This thread is about a 91-residue minibinder against a hemerythrin-like domain-containing protein from Bacteria.

Target sequence: MIPLFQALPGARNESFSVNVSEIDRQHQKLIALYNGLHEAMSQGKGNEVLERVFDELLDYTKTHFKTEERYFHAINYAGTNGHIMEHEAFVKKLSELSEKFHAGKAFLTVETLAFMRNWLNEHIKGTDKQYTRCFNEHGIY

Starting binder sequence: DNIIEEYRRKLGQIYELYRELKAADSDEEKYDIIKEILDVYDNIIDVAEDHRDETDDKEEREIAQDMIDNAKMFRNEYRAELRAVIAEMNQ

Modelled complex:
């Protein structure tokens, strides 16, 4: 049996590509970390494991956003401010959940999984694709 | 007594059954194990629904509802896995 990750097809799906190899690789890792969290929940793993996997996903999300934002500033991308606002809102929400998990005030819910799934899908397919042309015109692939 | 402790015990049962499922060699064995997992999720849902309906504490109702929602989603995923196993047995 394979726990299902039904929200995000693999990063090899062209619909997720932003035509920038470093970013596409990082999106693949984000998807794999999300899949790992979903799988751990379906396996019945304890809260300590789930909190650790969640924190790993959050930490990598911050790293990935820093990579994108470094590119935005290097080429003066016009969408920089709006894109960073999306990043900050997501990190804030996940950080608040992480604090509650560590304080023993919450457990990971399917609503949190659905929020993360939907956010990642819409951000990668929508917001991230807005920068593809600008990046490629500046020689970033 | 404590609904969260009971929930965690039942998740532990699912983890042990999951390990058995991963080690299973035949579709018949997988079928039996998945049925057991589904029974544990059914029990989680029943116990959490009873607690939600009996408690006067809003926070406890929300916790119970979260357990119900989690269990129903993963029960549906294992129901889909069971259907796939049944399809393999019929080939």
């Amino acid at each position: 049996m394979i726990p299902l990750f039904q929200a995000l097809p693999g990063a090899r799906n062209e619909s997720f590509s932003v035509n920038v190899s470093e970013i596409d690789r990082q999106h693949q890792k984000l998807i794999a970390l999300y899949n790992g969290l979903h799988e751990a929940m379906s396996q019945g793993k304890g809260n300590e494991v789930l909190e650790r996997v969640f924190d790993e996903l959050l930490d990598y999300t911050k790293t990935h956003f820093k990579t994108e934002e470094r590119y935005f500033h290097a080429i003066n991308y016009a969408g920089t401010n709006g894109h960073i606002m999306e990043h900050e809102a997501f990190v804030k929400k996940l950080s608040e959940l992480s604090e509650k998990f560590h304080a023993g005030k919450a457990f990971l819910t399917v609503e949190t999984l659905a929020f993360m799934r939907n956010w990642l899908n819409e951000h990668i397919k929508g917001t991230d694709k807005q920068y593809t042309r600008c990046f490629n015109e500046h020689g970033i692939y | 007594d404590n609904i969260i402790e009971e929930y965690r015990r039942k998740l532990g049962q699912i983890y042990e059954l999951y390990r058995e499922l991963k080690a299973a060699d035949s579709d018949e064995e997988k079928y039996d194990i998945i049925k057991e997992i589904l029974d544990v999720y059914d029990n989680i849902i029943d116990v959490a629904e009873d607690h939600r309906d009996e408690t006067d504490d809003k926070e406890e109702r929300e916790i119970a509802q979260d357990m119900i929602d989690n269990a129903k989603m993963f029960r549906n995923e294992y129901r889909a896995e069971l259907r796939a196993v049944i399809a393999e047995m019929n080939q």

Everything here is computed rather than measured: a model predicted the structures and judged each change in binding from the predicted interface, so whether any of these designs really binds is unknown.

The first variant was E77D, on helix 3 of the binder. Each variant was built on the running best, which at this point was the starting design, and replaced it only if predicted to be better. E77D was a far poorer predicted binder, so Glu77 stayed. In the running best, Glu77 hydrogen-bonded to the target's His38. Asp77 keeps the negative charge, but the model could not place it with confidence. Its side chain is one carbon shorter, which probably left the acid badly positioned for that histidine.

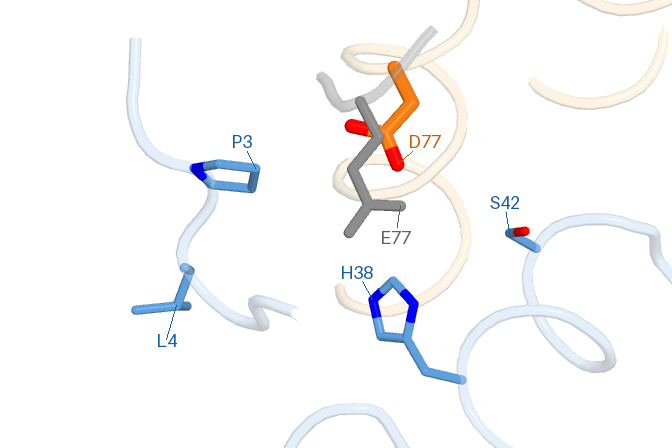
Close-up of E77D, with the old side chain in gray, the new one in orange and the target's residues, including His38 and Ser42, in blue. Throughout, dashed lines are the polar contacts of just the one model drawn; the description keeps to bonds found in a majority of the models.

Next came M73F, also on helix 3. This replacement was predicted to weaken binding, and Met73 was kept. Met73 had packed against the target's Val110. Phe73 still touched Val110 and added the target's Phe5, but the binder shifted in its predicted pose. Hydrogen bonds from the binder's Tyr15 and Tyr18 to the target's Gln43, and from Glu77 to His38, were all lost. The bulkier, rigid ring probably cost more elsewhere than it gained locally.

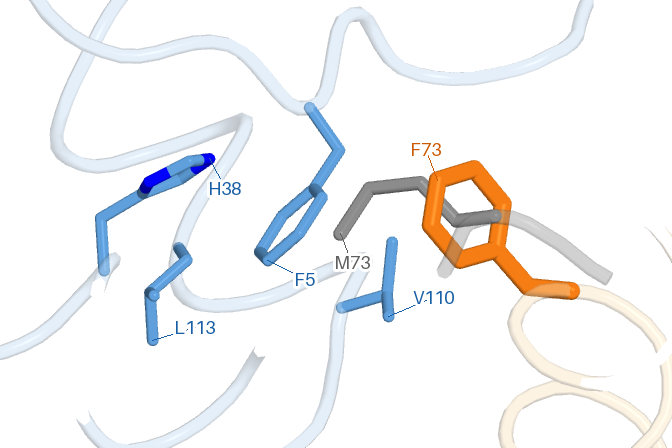
Close-up of M73F, with the target's Phe5, His38, Val110 and Leu113 drawn.

F74Y added a single hydroxyl group to a helix 3 phenylalanine. It was a poorer predicted binder and was not carried forward. Phe74 had packed on the target's Met41 and Ser42, whereas Tyr74 had no confidently predicted position. The likely problem is the added polar group, since the aromatic ring itself was retained and Met41 offers it nothing polar in its side chain to pair with.

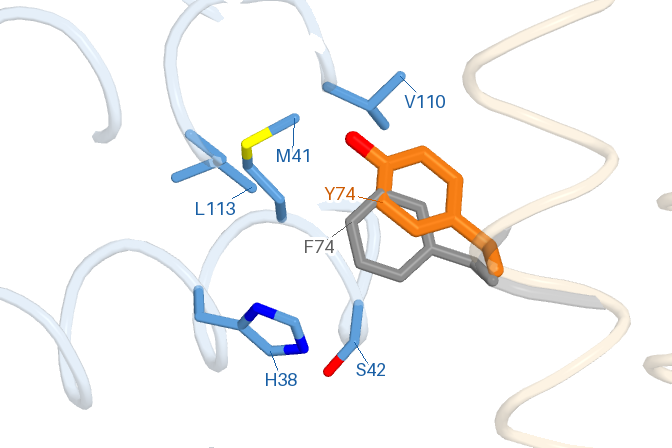
Close-up of F74Y, laid onto the earlier design's pose, with the target's His38, Met41, Ser42, Val110 and Leu113 drawn.

The N70M variant exchanged a polar helix 3 side chain for a greasy one of similar length. Binding was predicted to weaken, so Asn70 remained. The Asn70 side chain had hydrogen-bonded to the target's backbone at Leu108 and Val110 while packing on Thr109 and Val110. Met70 kept that packing and also reached Met41, but it cannot make those hydrogen bonds. The binder's Tyr15 also lost its contacts with Gln43. Extra greasy contact apparently did not make up for the missing polar ones.

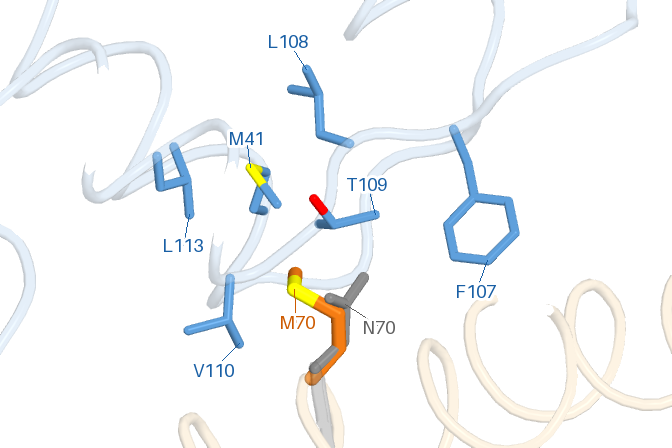
Close-up of N70M, with the target's Met41, Phe107, Leu108, Thr109, Val110 and Leu113 drawn.

At the same position, N70W tried a large aromatic side chain. This one was predicted to be very harmful, and Asn70 stayed again. The hydrogen bonds to the backbone of Leu108 and Val110 disappeared, and the model found no reliable placement for Trp70. Tryptophan is far larger than asparagine and lacks its amide, so both size and lost polarity may have counted against it.

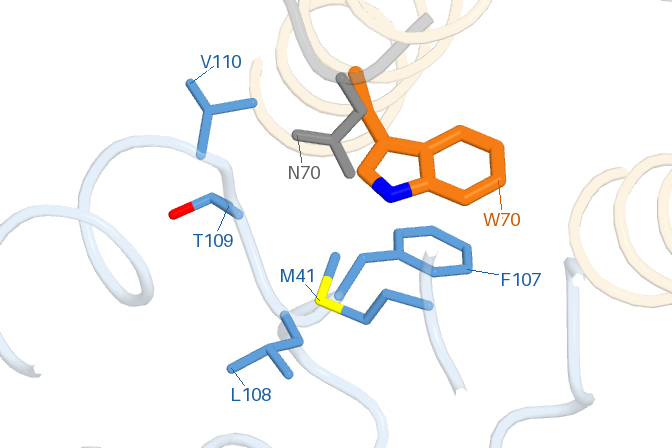
Close-up of N70W, with the target's Met41, Phe107, Leu108, Thr109 and Val110 drawn.

Y78I replaced a helix 3 tyrosine with a smaller, purely hydrophobic residue. The result was a poorer predicted binder, and the running best kept Tyr78. The tyrosine side chain had hydrogen-bonded to the target's backbone at Ser42. Isoleucine has no group that can do this, and Ile78 held no steady contact with the target. Helix 1 suffered too: the binder's Leu11 lost its packing on Gly44, and Tyr15 lost its contacts with Gln43.

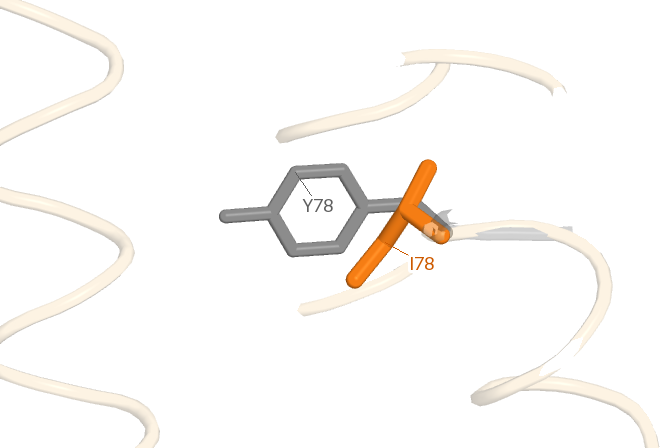
Close-up of Y78I, with the old binder laid onto the new pose and no target residue close enough to be drawn.

With F74L, the question was whether a greasy side chain without a ring would serve at position 74. The replacement was predicted to weaken binding severely, so Phe74 was retained. Its packing on the target's Met41 and Ser42 gave way to a leucine with no dependable position. Leucine is hydrophobic but smaller and not aromatic, so it probably filled the space beside Met41 less well.

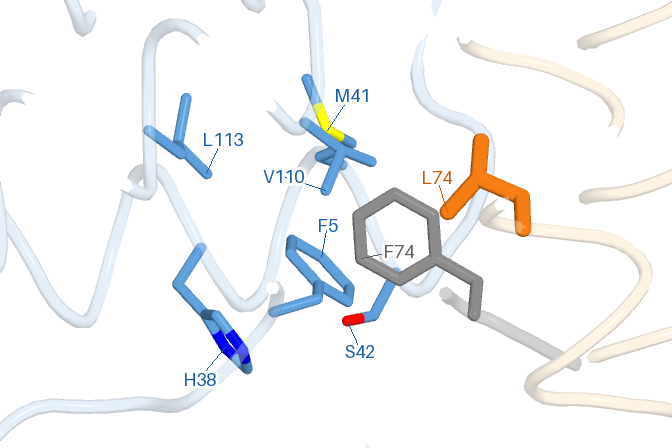
Close-up of F74L, with the target's Phe5, His38, Met41, Ser42, Val110 and Leu113 drawn.

D66I looks tempting on paper. Asp66, on helix 3, packed on the target's Phe107 and Thr109 but also sat close to Glu111, which carries the same negative charge. Even so, the variant was a far poorer predicted binder and was set aside. Removing the like charge did not help, and Ile66 had no confident placement. A branched, greasy side chain may simply be a bad substitute for a small acid here.

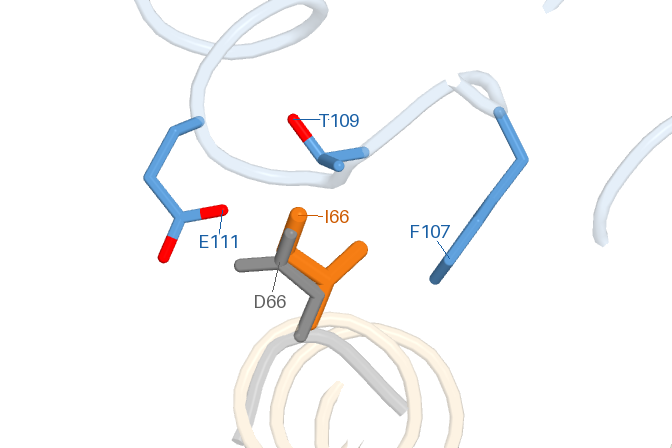
Close-up of D66I, laid onto the earlier design's pose, with the target's Phe107, Thr109 and Glu111 drawn.

M73Y returned to position 73 with a ring that carries a hydroxyl. This variant was a better predicted binder, and Tyr73 was carried forward into a new running best. Where Met73 had only packed on Val110, the Tyr73 side chain hydrogen-bonded to the target's His38 and to the backbone of Gln6, while packing on His38 and Val110. The hydroxyl is the obvious difference from the earlier Phe73, and its polar contacts probably helped.

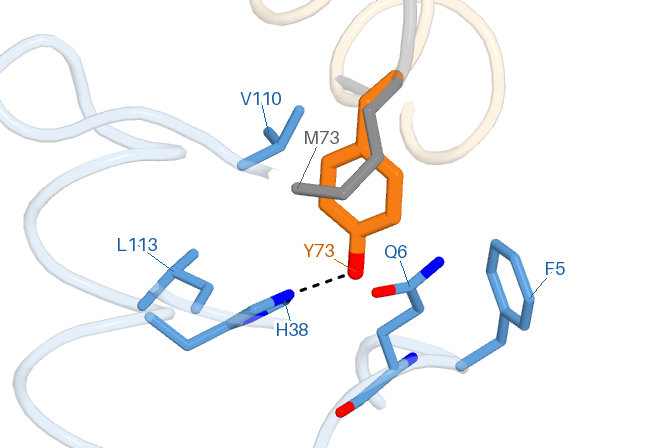
Close-up of M73Y, with the target's Phe5, Gln6, His38, Val110 and Leu113 drawn.

On helix 1, L11H put a polar ring where a leucine had been. Predicted binding became much weaker, and Leu11 was kept. This is odd from the local contacts, because both residues only grazed the target's Gly44. The larger change was a shifted pose. It brought a salt bridge between the binder's Arg8 and the target's Glu51, but it cost hydrogen bonds from Tyr18 to Gln43, from Asn70 to the Leu108 backbone and from Tyr73 to His38. Swapping a greasy residue for a polar one may have disturbed how the binder sat.

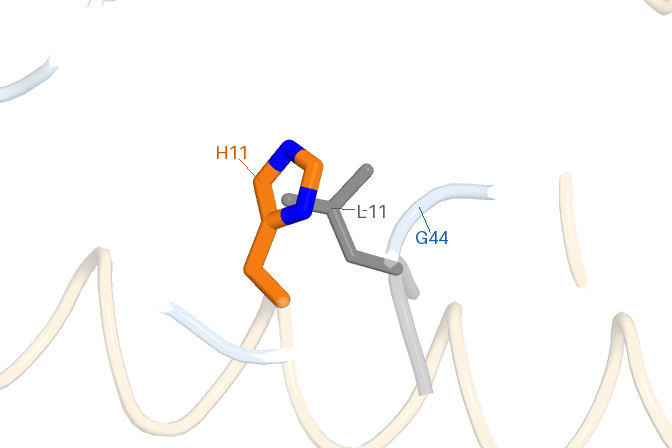
Close-up of L11H, with the target's Gly44 drawn.

D66L tested a different hydrophobic residue beside Glu111. It was also predicted to be very harmful, leaving Asp66 in place. Unlike Ile66, Leu66 was placed well enough to keep packing on the target's Phe107 and Thr109, and the like charge near Glu111 was gone. By contacts alone it should have been acceptable, so they do not explain the size of the loss.

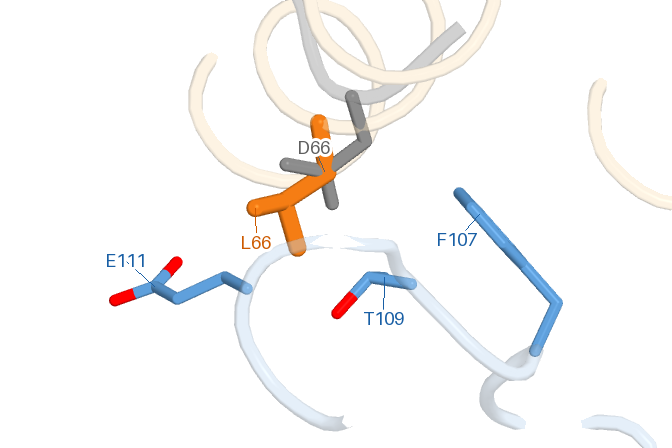
Close-up of D66L, with the target's Phe107, Thr109 and Glu111 drawn.

F74V went smaller still at position 74. The variant was a far poorer predicted binder, and Phe74 stayed. In the running best, Phe74 packed on the target's Met41, Ser42 and Val110, while Val74 had no trustworthy position. Valine is hydrophobic but much smaller than phenylalanine, and it probably left part of that surface uncovered.

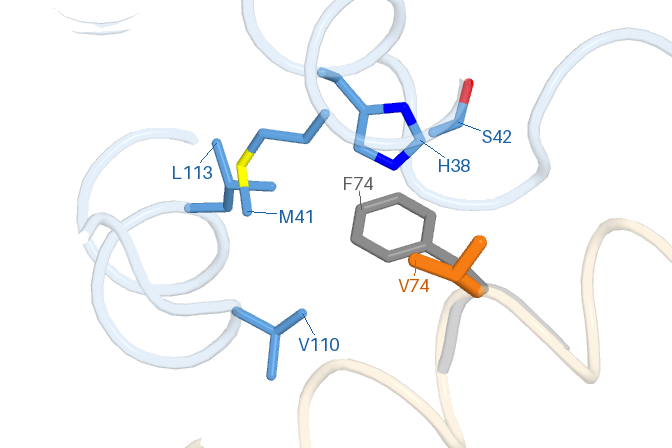
Close-up of F74V, laid onto the earlier design's pose, with the target's His38, Met41, Ser42, Val110 and Leu113 drawn.

Y18E replaced a helix 1 tyrosine with an acid. Binding was predicted to weaken greatly, so the running best kept Tyr18. That tyrosine hydrogen-bonded to the target's Gln43 and packed against it. Glu18 could in principle still pair with Gln43, but the model did not place it confidently. It brings a negative charge and no ring, so the packing was probably hard to replace.

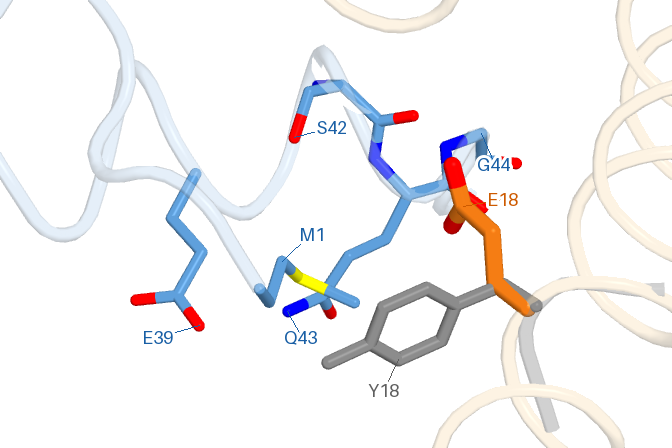
Close-up of Y18E, laid onto the earlier design's pose, with the target's Met1, Glu39, Ser42, Gln43 and Gly44 drawn.

L11M was a milder replacement at position 11, one hydrophobic residue for another. It was nonetheless predicted to be very harmful, and Leu11 remained. Leu11 had made only slight contact with the target's Gly44, and Met11 had no settled position. Methionine is longer and more flexible, which may matter, but so slight a contact does not account for so large a loss.

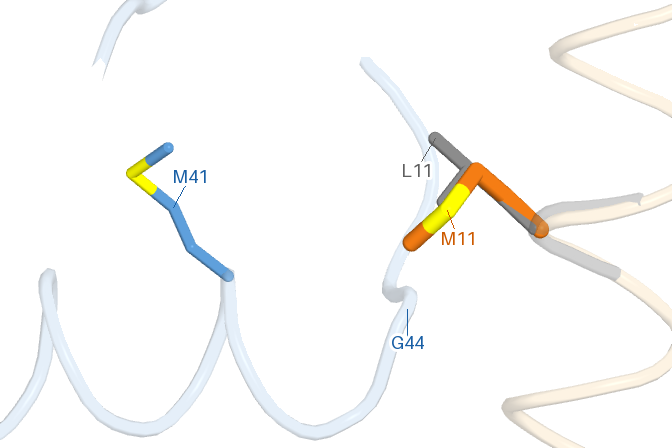
Close-up of L11M, laid onto the earlier design's pose, with the target's Met41 and Gly44 drawn.

D69K reversed the charge at a helix 3 position on the edge of the interface. The replacement was predicted to be harmless, with no real change in binding, and it was not carried forward. Asp69 had barely reached the target's Val110, while Lys69 formed a salt bridge with Glu111. Opposite charges make that contact sensible, but salt bridges at exposed edges often add little, which may be the case here.

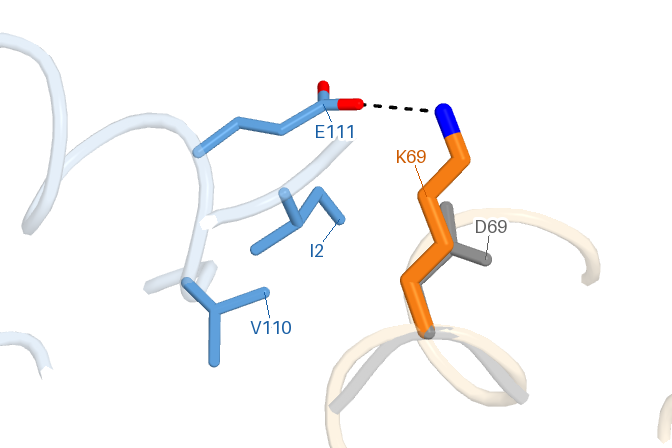
Close-up of D69K, with the target's Ile2, Val110 and Glu111 drawn.

Y73A cut the newly adopted tyrosine back to a methyl group. Predicted binding stayed about the same, and Tyr73 was kept. The hydrogen bonds to His38 and the Gln6 backbone vanished, as did the packing on His38 and Val110, leaving Ala73 against the target's Phe5. That tempers the earlier explanation: Tyr73 was favored over Met73, but its visible contacts do not seem essential. Perhaps a small residue simply avoids a poor fit.

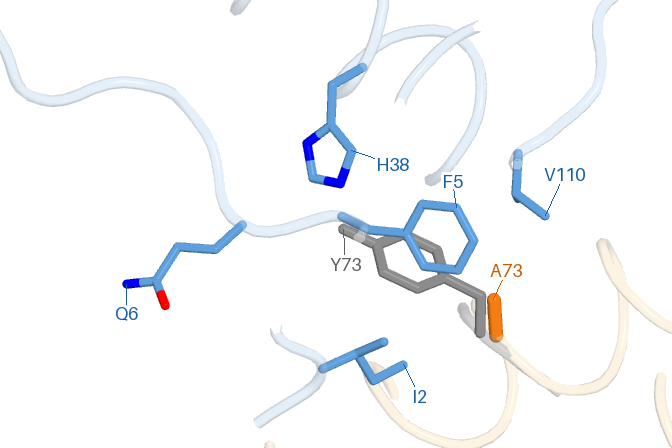
Close-up of Y73A, with the target's Ile2, Phe5, Gln6, His38 and Val110 drawn.

I63L was a subtle reshaping on helix 3, between two hydrophobic residues of the same size. The variant was neither a better nor a poorer predicted binder, and Ile63 stayed. Ile63 only brushed the target's Phe107, whereas Leu63 packed on it properly. The greasy match is reasonable, yet the added contact brought no predicted benefit.

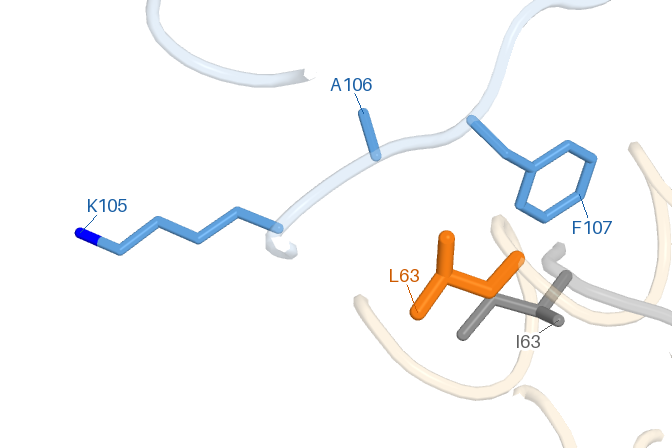
Close-up of I63L, with the target's Lys105, Ala106 and Phe107 drawn.

Y78W kept an aromatic side chain at position 78 but made it larger. This replacement was predicted to strengthen binding, and Trp78 joined Tyr73 in the running best. Its side chain preserved the hydrogen bond to the backbone of the target's Ser42, which Ile78 could not make. The binder's Tyr73 also came to pack on the target's Met1. A bigger ring that can still hydrogen-bond seems to suit this spot.

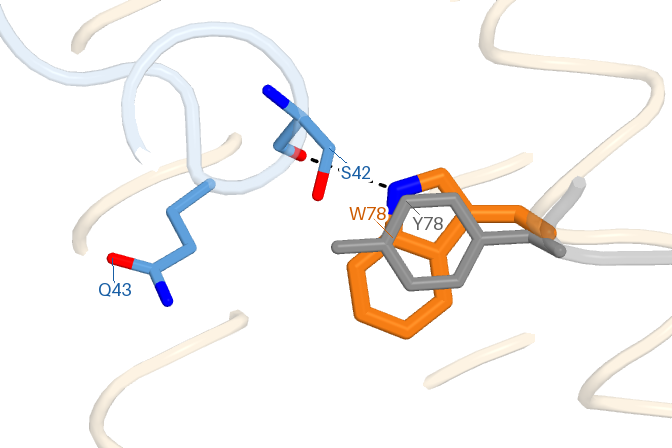
Close-up of Y78W, with the target's Ser42 and Gln43 drawn.

Y15H exchanged a helix 1 tyrosine for a smaller polar ring. The variant was a better predicted binder, so His15 was carried forward alongside Tyr73 and Trp78. Tyr15 had been packing on the target's Gly44 and Lys45. His15 kept that packing, and its side chain added a hydrogen bond to the backbone of Gln43. That polar contact probably outweighed the loss of Tyr73's packing on Met1.

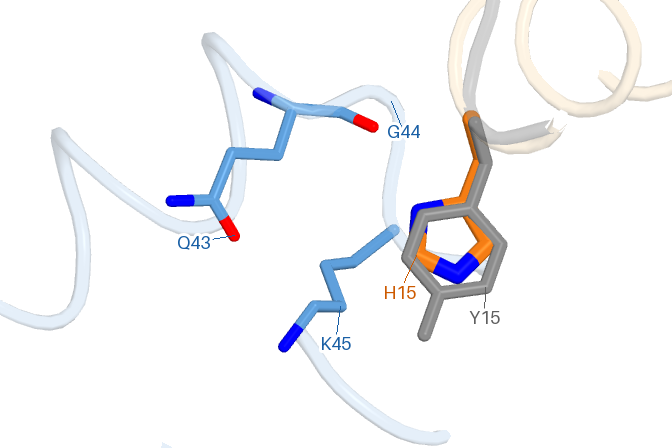
Close-up of Y15H, with the target's Gln43, Gly44 and Lys45 drawn.

The overall best was therefore the starting design with M73Y/Y78W/Y15H, a far better predicted binder than the design it began from.

Best binder sequence: DNIIEEYRRKLGQIHELYRELKAADSDEEKYDIIKEILDVYDNIIDVAEDHRDETDDKEEREIAQDMIDNAKYFRNEWRAELRAVIAEMNQ

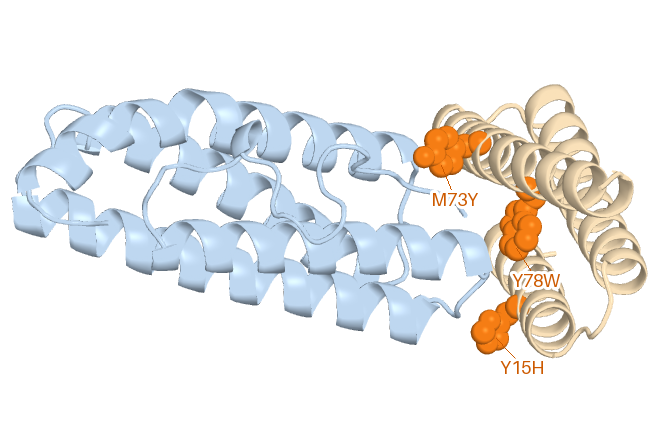
The whole final complex, with the target in pale blue, the binder in pale orange and the side chains that differ from the start as orange spheres.

So what does this target want from a binder? The predictions favor helix 3 carrying most of the interface, with helix 1 covering the stretch from Gln43 to Lys45.

On helix 3, keep Phe74: the surface around the target's Met41, Ser42 and Val110 favored a full, nonpolar ring over tyrosine, leucine or valine. Keep Asn70, whose side chain hydrogen-bonds to the backbone of Leu108 and Val110; methionine and tryptophan both gave that up. Keep Glu77 for His38, since even aspartate was predicted to be much worse. Position 78 wants a large aromatic side chain that can hydrogen-bond to the Ser42 backbone, with tryptophan favored over tyrosine and isoleucine a poor choice. At position 73, tyrosine was favored over methionine and phenylalanine was disfavored, but alanine matched tyrosine, so the tyrosine's contacts should not be oversold.

On helix 1, keep Tyr18 against Gln43 and avoid glutamate there. At position 15, histidine was favored for reaching the Gln43 backbone while still packing on Gly44 and Lys45. Leave Leu11 alone, even though its contacts do not show why it matters.

Avoid isoleucine or leucine in place of Asp66. Its closeness to Glu111 looks like a flaw, but both replacements were predicted to be much worse; polar alternatives were not tried. Finally, a new contact is not automatically a gain: the salt bridge from Lys69 and the packing from Leu63 looked sensible, and neither was predicted to improve binding.